Engineer: The target is ribosomal protein S20 from an unclassified Microvirus: MRNNIKKTKLNSVNKQKITIFVSQKQKQMIQNNNINHKKLIRAKQLVTQVYKQIIQLQLKGLPTNNTLLTKLNNALRLETHYQKYSLIPKY

The starting antibody Fv, numbered sequentially along each chain, is: VH: EVQLVESGGGLVQPGGSLRLSCAASGYTSSEGRMNWVRQAPGKGLEWMGWIPLGGGTAIYADSVKGRFTFSLDTSKSTAYLQMNSLRAEDTAVYYCARLGKHPVLAYWGQGTLVTVSS VL: DIQMTQSPSSLSASVGDRVTITCKASQNIRFFLAWYQQKPGKAPKALIYSASNLHSGVPYRFSGSGSGTDFTLTISSLQPEDFATYYCQQNLTDLLTFGQGTKVEIK

Predicted structure:
């Protein structure tokens, strides 16, 4: 991350506070990305688990119940959500 | 190796009835689904429903629900499709099909033609 | 309930061409998508299961891709025996649905 405050310009406590605030914002964004990435991995695992359960029912000739379809739909929504919000920021 | 053979197709008048058979031979499990799929001349595949081979309630597509009934005779390894109140638009080749090891219809019969015409 | 729409309805191609066929689902079906090949007067043959896995005995020139709602069947180098109609099919629910088919014809 490029520091937007140069040493040769204004050296005040206000410039130091702005730099600290920007660094805190950057740390929060990185932590949010990491949390979202871990949640994405868990959502993908849940989709895979429910997918395998549905396939087993099909192979055994059993109906797919609404609870499994609801679990799948919810897992897919979570995967889509965290896929969107798990990108690493350029900054 | 599983083989499926449909039979019982033919010419029938509108309003009539017809029963199709799907005989399974080779090694077959008592688990799984027997699907029925039809194809009108020059048209695409239409899934009609399935019956659980281990027993239970059949599932029907809306287009055939109420008029068509699936059943099994496990002693003969044979599934049946009873068609009632037949219409011209039921003219099609009728297939039975089932899954293999994977979620895809791997085993199909050769099909049997049903023609509904005056 | 889940509608499957294929594009194009038909295409003309020459031996050796790369052919792509698309299939769109009306709902997110993740990977619950199969592809079939059918020649005139014959039953369909399984090609692809779970969107991208080749069925046993299917040549490697066939491949499937996609997830969710958008899927593609690709034939990398069309052979004379590949002129056929291709169908996609969803199997997420207990109510299976086929696409309307894509006819691949010789140019």

All structures and binding changes here are computed predictions, not measurements.

What's the likely effect of heavy-chain G32T with light-chain L92Y?

Analyst: Likely a loss in predicted binding, so the starting design remains the template. G32, in CDR-H1, makes a backbone-to-backbone hydrogen bond with target K60, and L92, in CDR-L3, rests against target L69. The variant has no reliable pose. Either larger side chain might crowd its site, but their effects can't be separated.

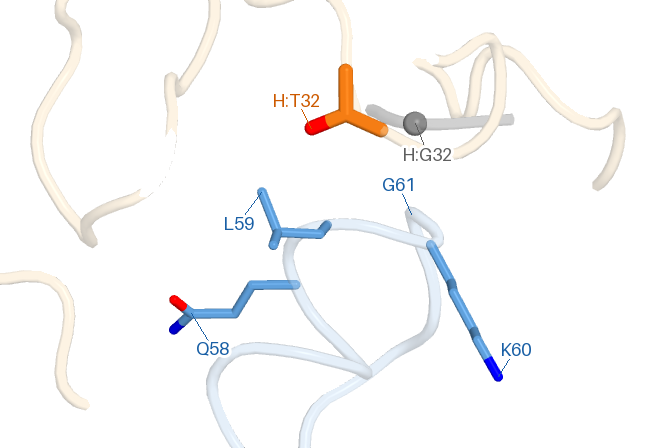
Heavy-chain G32T beside target Q58, L59, K60 and G61, with the old side chain gray, the new one orange and target residues blue. Each close-up shows one of several predicted models, with close polar atoms joined by dashes; only those that persist from model to model count as bonds in the text.

Engineer: Is heavy-chain R33W bad news for binding?

Analyst: Yes, predicted binding suffers badly, and the template stays. R33, in CDR-H1, lies against target Q58 and G61 and hydrogen-bonds to the backbone of target L62. Tryptophan yields no trustworthy pose, perhaps because a rigid ring can't copy arginine's flexible reach into that loop.

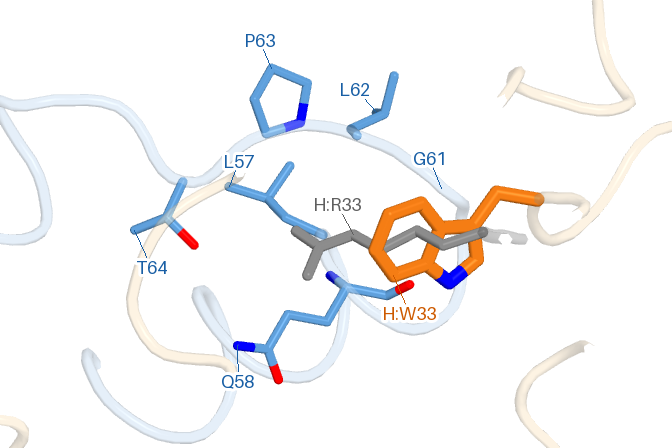
Heavy-chain R33W with target Q58, G61, L62 and P63.

Engineer: Is heavy-chain L99F with light-chain R30Y predicted to bind weaker than the template, or stronger?

Analyst: Stronger, by prediction, and this variant becomes the template. In CDR-H3, L99 touches target Q58 and L59, while F99 keeps only L59. In CDR-L1, R30 touches target V47 and L76 and forms a salt bridge with target E79. Y30 gives up the bridge and lies against target L72, N73 and L76. Aromatic rings may suit these leucine-rich patches, though this variant can't tell us which mutation helps.

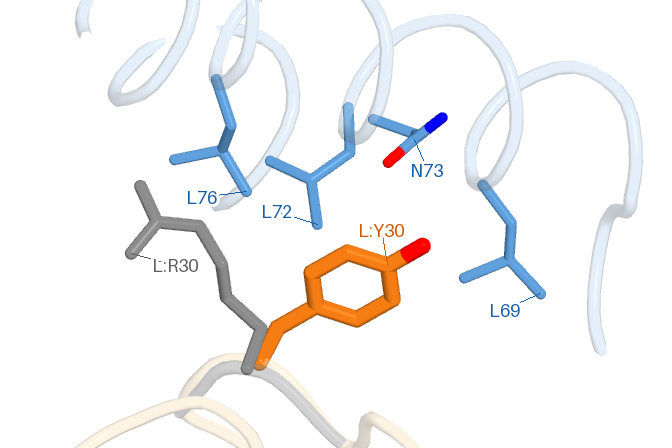
Light-chain R30Y near target L69, L72, N73 and L76, with the old binder overlaid on the new pose.

Engineer: Which direction does binding move with light-chain F31L?

Analyst: Upward, in the prediction, so the template takes L31. F31, in CDR-L1, only grazes target Y51 and L76. Leucine packs against Y51 and hydrogen-bonds to it through its own backbone, and light-chain Y30 now reaches Y51 too. The smaller side chain may let the loop settle closer. In exchange, light-chain F32, S50 and L92 lose their contacts with target I55, Y51 and L69, respectively.

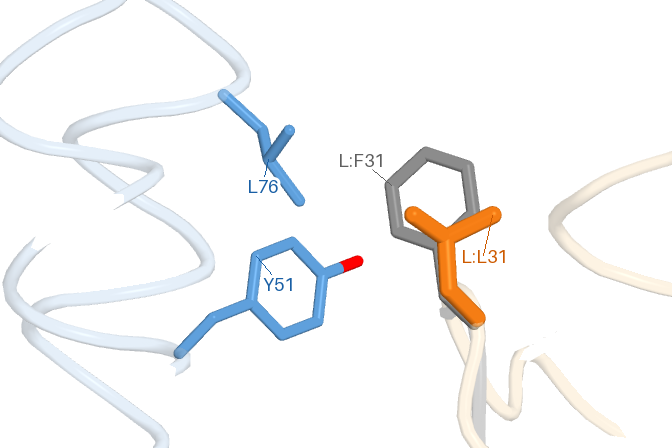
Light-chain F31L with target Y51 and L76.

Engineer: Does light-chain S50N with light-chain D94P enhance predicted binding?

Analyst: No, it is predicted to reduce binding sharply, and the template is unchanged. S50, in CDR-L2, just brushes target I55. D94, in CDR-L3, packs against target P63 and T64 and hydrogen-bonds to T64 through both side chain and backbone. No dependable pose emerges. Proline has neither a polar side chain nor a backbone NH, which could matter, but S50N may share the blame.

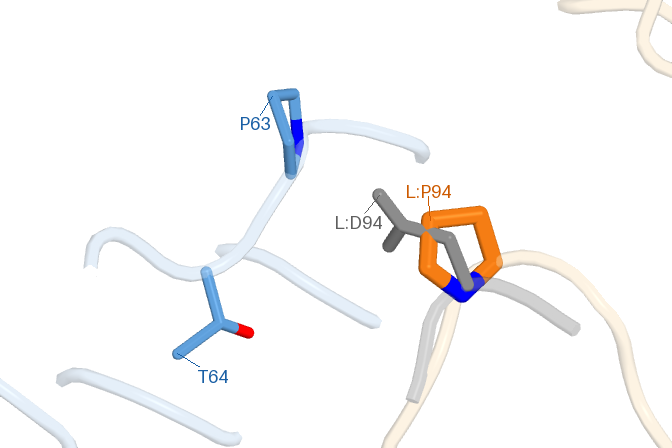
Light-chain D94P with target P63 and T64.

Engineer: What's the likely effect of light-chain D94N?

Analyst: Likely a gain in computed binding, and N94 joins the template. Asparagine keeps the packing on target P63 and T64 and the hydrogen bond to T64's backbone, while shedding aspartate's other bonds to T64. A neutral amide may be easier to bury there than a charge. Elsewhere, heavy-chain W50 picks up target P63, light-chain F32 regains target I55, and light-chain Y30 trades target L72 for V47. Backbone hydrogen bonds from heavy-chain G32 to target L59 and light-chain L31 to target Y51 disappear.

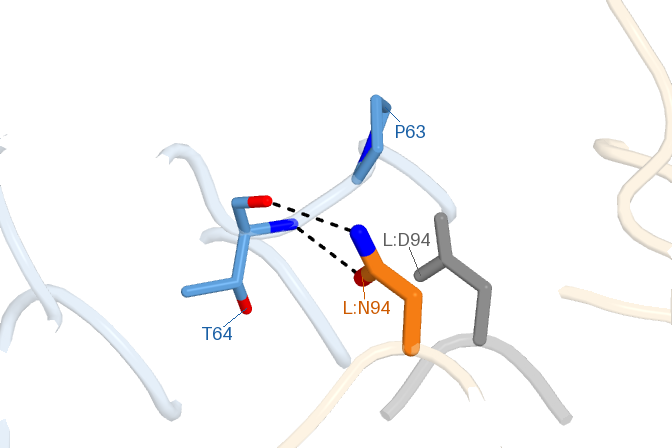
Light-chain D94N with target P63 and T64.

Engineer: Is light-chain H55Q bad news for binding?

Analyst: Yes, modelled binding suffers greatly, so H55 stays. Neither residue makes lasting contact with the target from this CDR-L2 position. On the light chain, Y30 swaps target V47 for L72, L31 engages target Y51, F32 loses target I55, and N94 stops packing on target T64. The effect seems indirect, and these shifts don't explain its size.

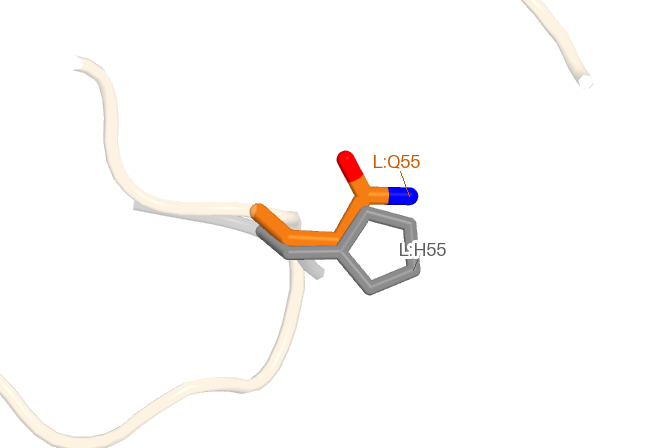
Light-chain H55Q, with no target residue near enough to draw.

Engineer: Would heavy-chain R33I be expected to bind weaker than the template, or stronger?

Analyst: Much weaker, as modelled, so we keep R33. Isoleucine's short, nonpolar side chain can't reproduce arginine's hydrogen bond to the backbone of target L62, and the pose becomes uncertain. With tryptophan also faring poorly, the site appears to need a long, flexible donor.

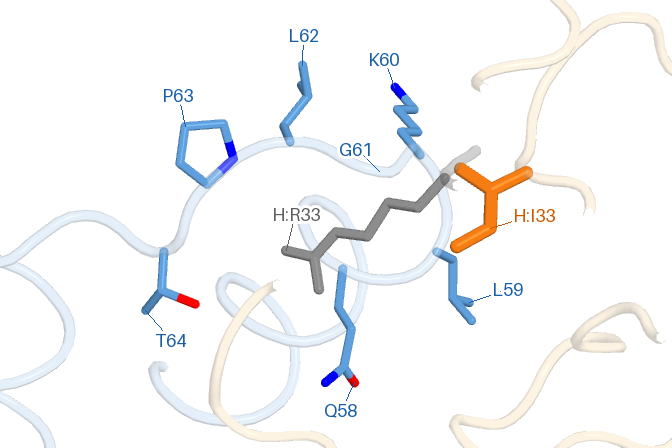
Heavy-chain R33I with target Q58, G61, L62 and P63.

Engineer: Which direction does binding move with heavy-chain E31D and light-chain F32Y?

Analyst: Steeply downward, by prediction, and neither is kept. In CDR-H1, D31 touches target K60 just as E31 does. In CDR-L1, F32 sits on target Y51, I54 and I55. Tyrosine adds a hydrogen bond to Y51's backbone and exchanges I55 for L72. Its hydroxyl may pull the ring off a good hydrophobic seat, though the shorter heavy-chain residue could also contribute.

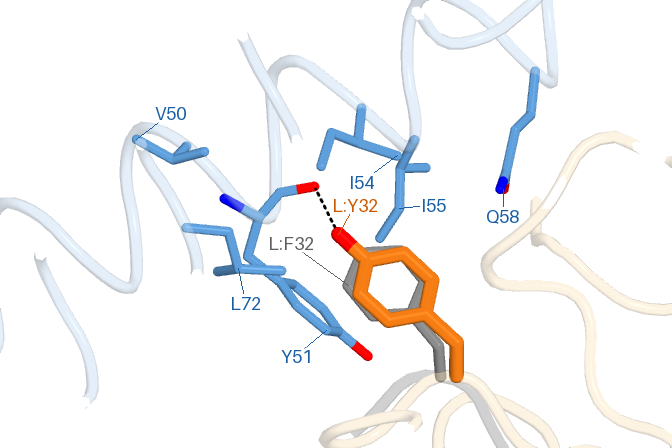
Light-chain F32Y with target Y51, I54, I55 and L72.

Engineer: Does heavy-chain P103G enhance modelled binding?

Analyst: No, expected binding falls a long way, and the template keeps proline. P103, in CDR-H3, presses against target I55, which glycine hardly reaches. The pose shifts: heavy-chain E31 and G32 let go of target K60, and heavy-chain R33 leaves target G61. New contacts, including hydrogen bonds from heavy-chain R33 to target Q58 and heavy-chain H102 to target Y51, apparently don't compensate. Proline probably supplies both packing and loop stiffness.

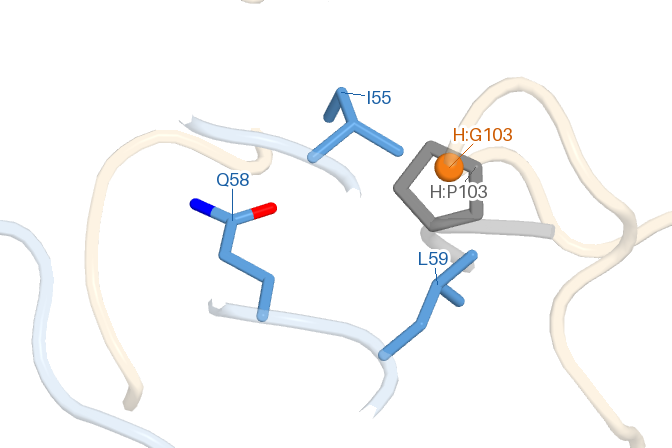
Heavy-chain P103G with target I55, Q58 and L59.

Engineer: What's the likely effect of heavy-chain E31Q with light-chain S50W?

Analyst: Likely a large loss in predicted binding, so the template holds. Q31 still touches target K60 but lacks the complementary charge. S50, which hydrogen-bonds to target Y51 in the current template, becomes a bulky ring against target Y51 and I55. Light-chain Y30 moves from target V47 to L72, and light-chain N94 loses its packing on target T64. Lost charge or added bulk could each be responsible.

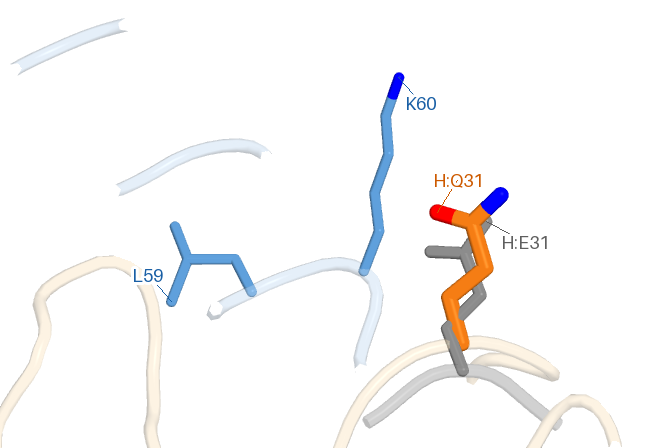
Heavy-chain E31Q with target L59 and K60.

Engineer: Is light-chain Y30R bad news for binding?

Analyst: Yes, computed binding drops markedly, so Y30 remains. Tyrosine spans target V47, Y51 and L76. Arginine reaches only V47 and doesn't recover its original salt bridge, although light-chain L31 gains packing on Y51. This supports a role for tyrosine in the earlier paired gain, without showing what heavy-chain F99 adds.

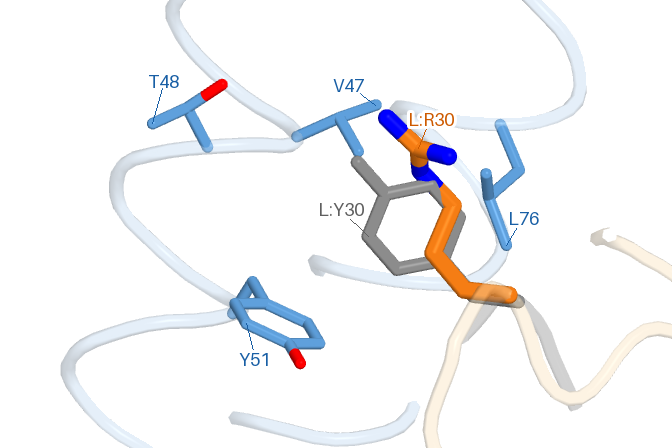
Light-chain Y30R with target V47, T48, Y51 and L76.

Engineer: Is light-chain Y30W predicted to bind weaker than the template, or stronger?

Analyst: Far weaker, in the prediction, and tyrosine stays. Tryptophan lies against target L72, N73 and L76, abandoning V47 and Y51. Aromatic character alone seems insufficient, and the larger ring may not fit where tyrosine now sits.

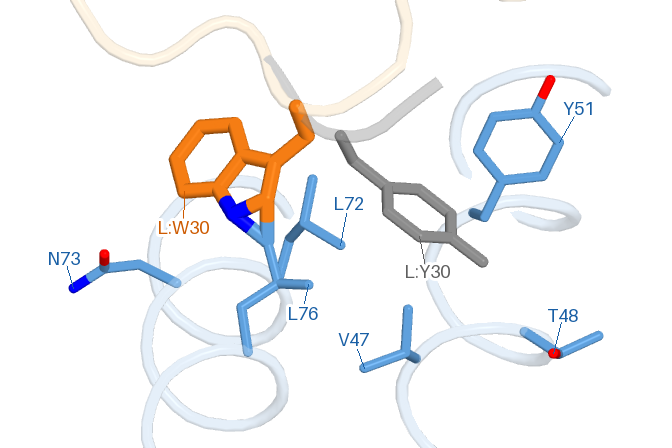
Light-chain Y30W with target V47, Y51, L72, N73 and L76.

Engineer: Which direction does binding move with heavy-chain P52N?

Analyst: Downward, as modelled, so P52 is retained. This CDR-H2 proline only skims target G61. Asparagine hydrogen-bonds to G61's backbone, and light-chain Y30 adds contact with target L72. The contacts don't account for the loss; proline may help hold the loop's shape.

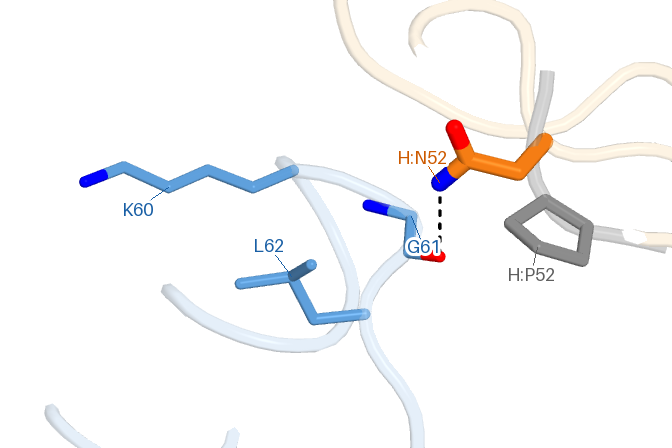
Heavy-chain P52N with target K60, G61 and L62.

Engineer: Does light-chain F32I with light-chain L92I enhance computed binding?

Analyst: No, predicted binding is reduced, and the template stands. F32 covers target Y51, I54 and I55, whereas I32 touches only Y51. At position 92, contact moves from target L69 to L72. Reduced hydrophobic coverage is a plausible cause, but neither mutation is tested alone.

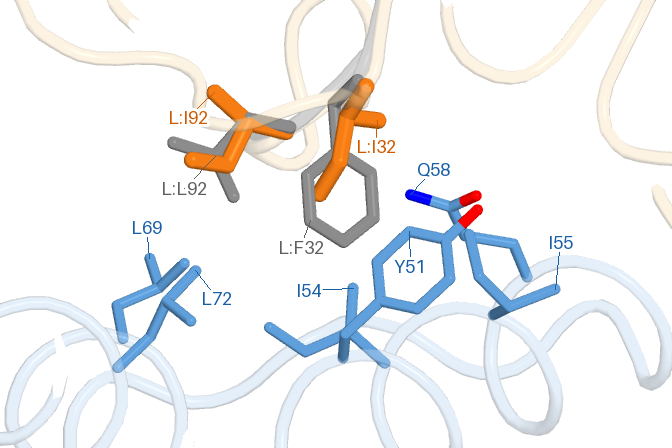
Light-chain F32I and L92I with target Y51, I54, I55, L69 and L72.

Engineer: Which design comes out best overall?

Analyst: The one carrying heavy-chain L99F and light-chain R30Y, F31L and D94N. It has a confidently modelled interface and is predicted to bind far better than the start. Its sequence is: VH: EVQLVESGGGLVQPGGSLRLSCAASGYTSSEGRMNWVRQAPGKGLEWMGWIPLGGGTAIYADSVKGRFTFSLDTSKSTAYLQMNSLRAEDTAVYYCARFGKHPVLAYWGQGTLVTVSS VL: DIQMTQSPSSLSASVGDRVTITCKASQNIYLFLAWYQQKPGKAPKALIYSASNLHSGVPYRFSGSGSGTDFTLTISSLQPEDFATYYCQQNLTNLLTFGQGTKVEIK

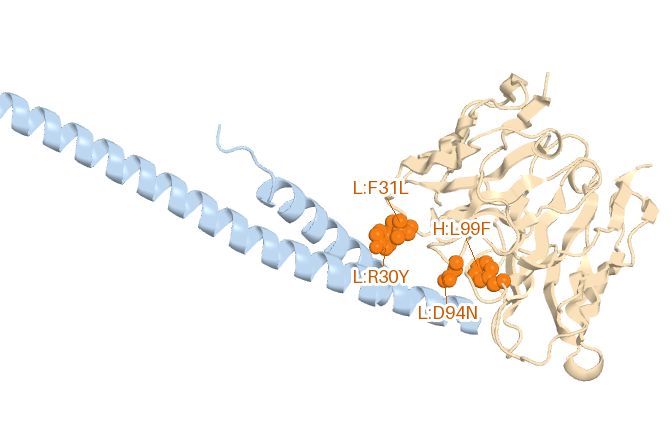
The whole final complex, with the target pale blue, the binder pale orange and side chains that differ from the start as orange spheres.

Engineer: So what does this target want from a binder?

Analyst: On its helices, the predictions favor well-fitted aromatic and nonpolar side chains: light-chain Y30 across target V47, Y51 and L76, light-chain F32 on target Y51, I54 and I55, and heavy-chain P103 on target I55. Light-chain position 31 does better with leucine than phenylalanine. Heavy-chain F99 and light-chain L92 cover target L59 and L69, though their individual value is unresolved.

Around the target's loop, they favor hydrogen bonds to its backbone, from heavy-chain G32 to K60, heavy-chain R33 to L62, and neutral light-chain N94 to T64, with heavy-chain W50 against P63.

They argue against hydrophobic replacements for heavy-chain R33, arginine or tryptophan at light-chain 30, and giving up heavy-chain P52, heavy-chain P103 or light-chain H55. An extra hydrogen bond doesn't guarantee a predicted gain, and a residue that makes little contact can still matter.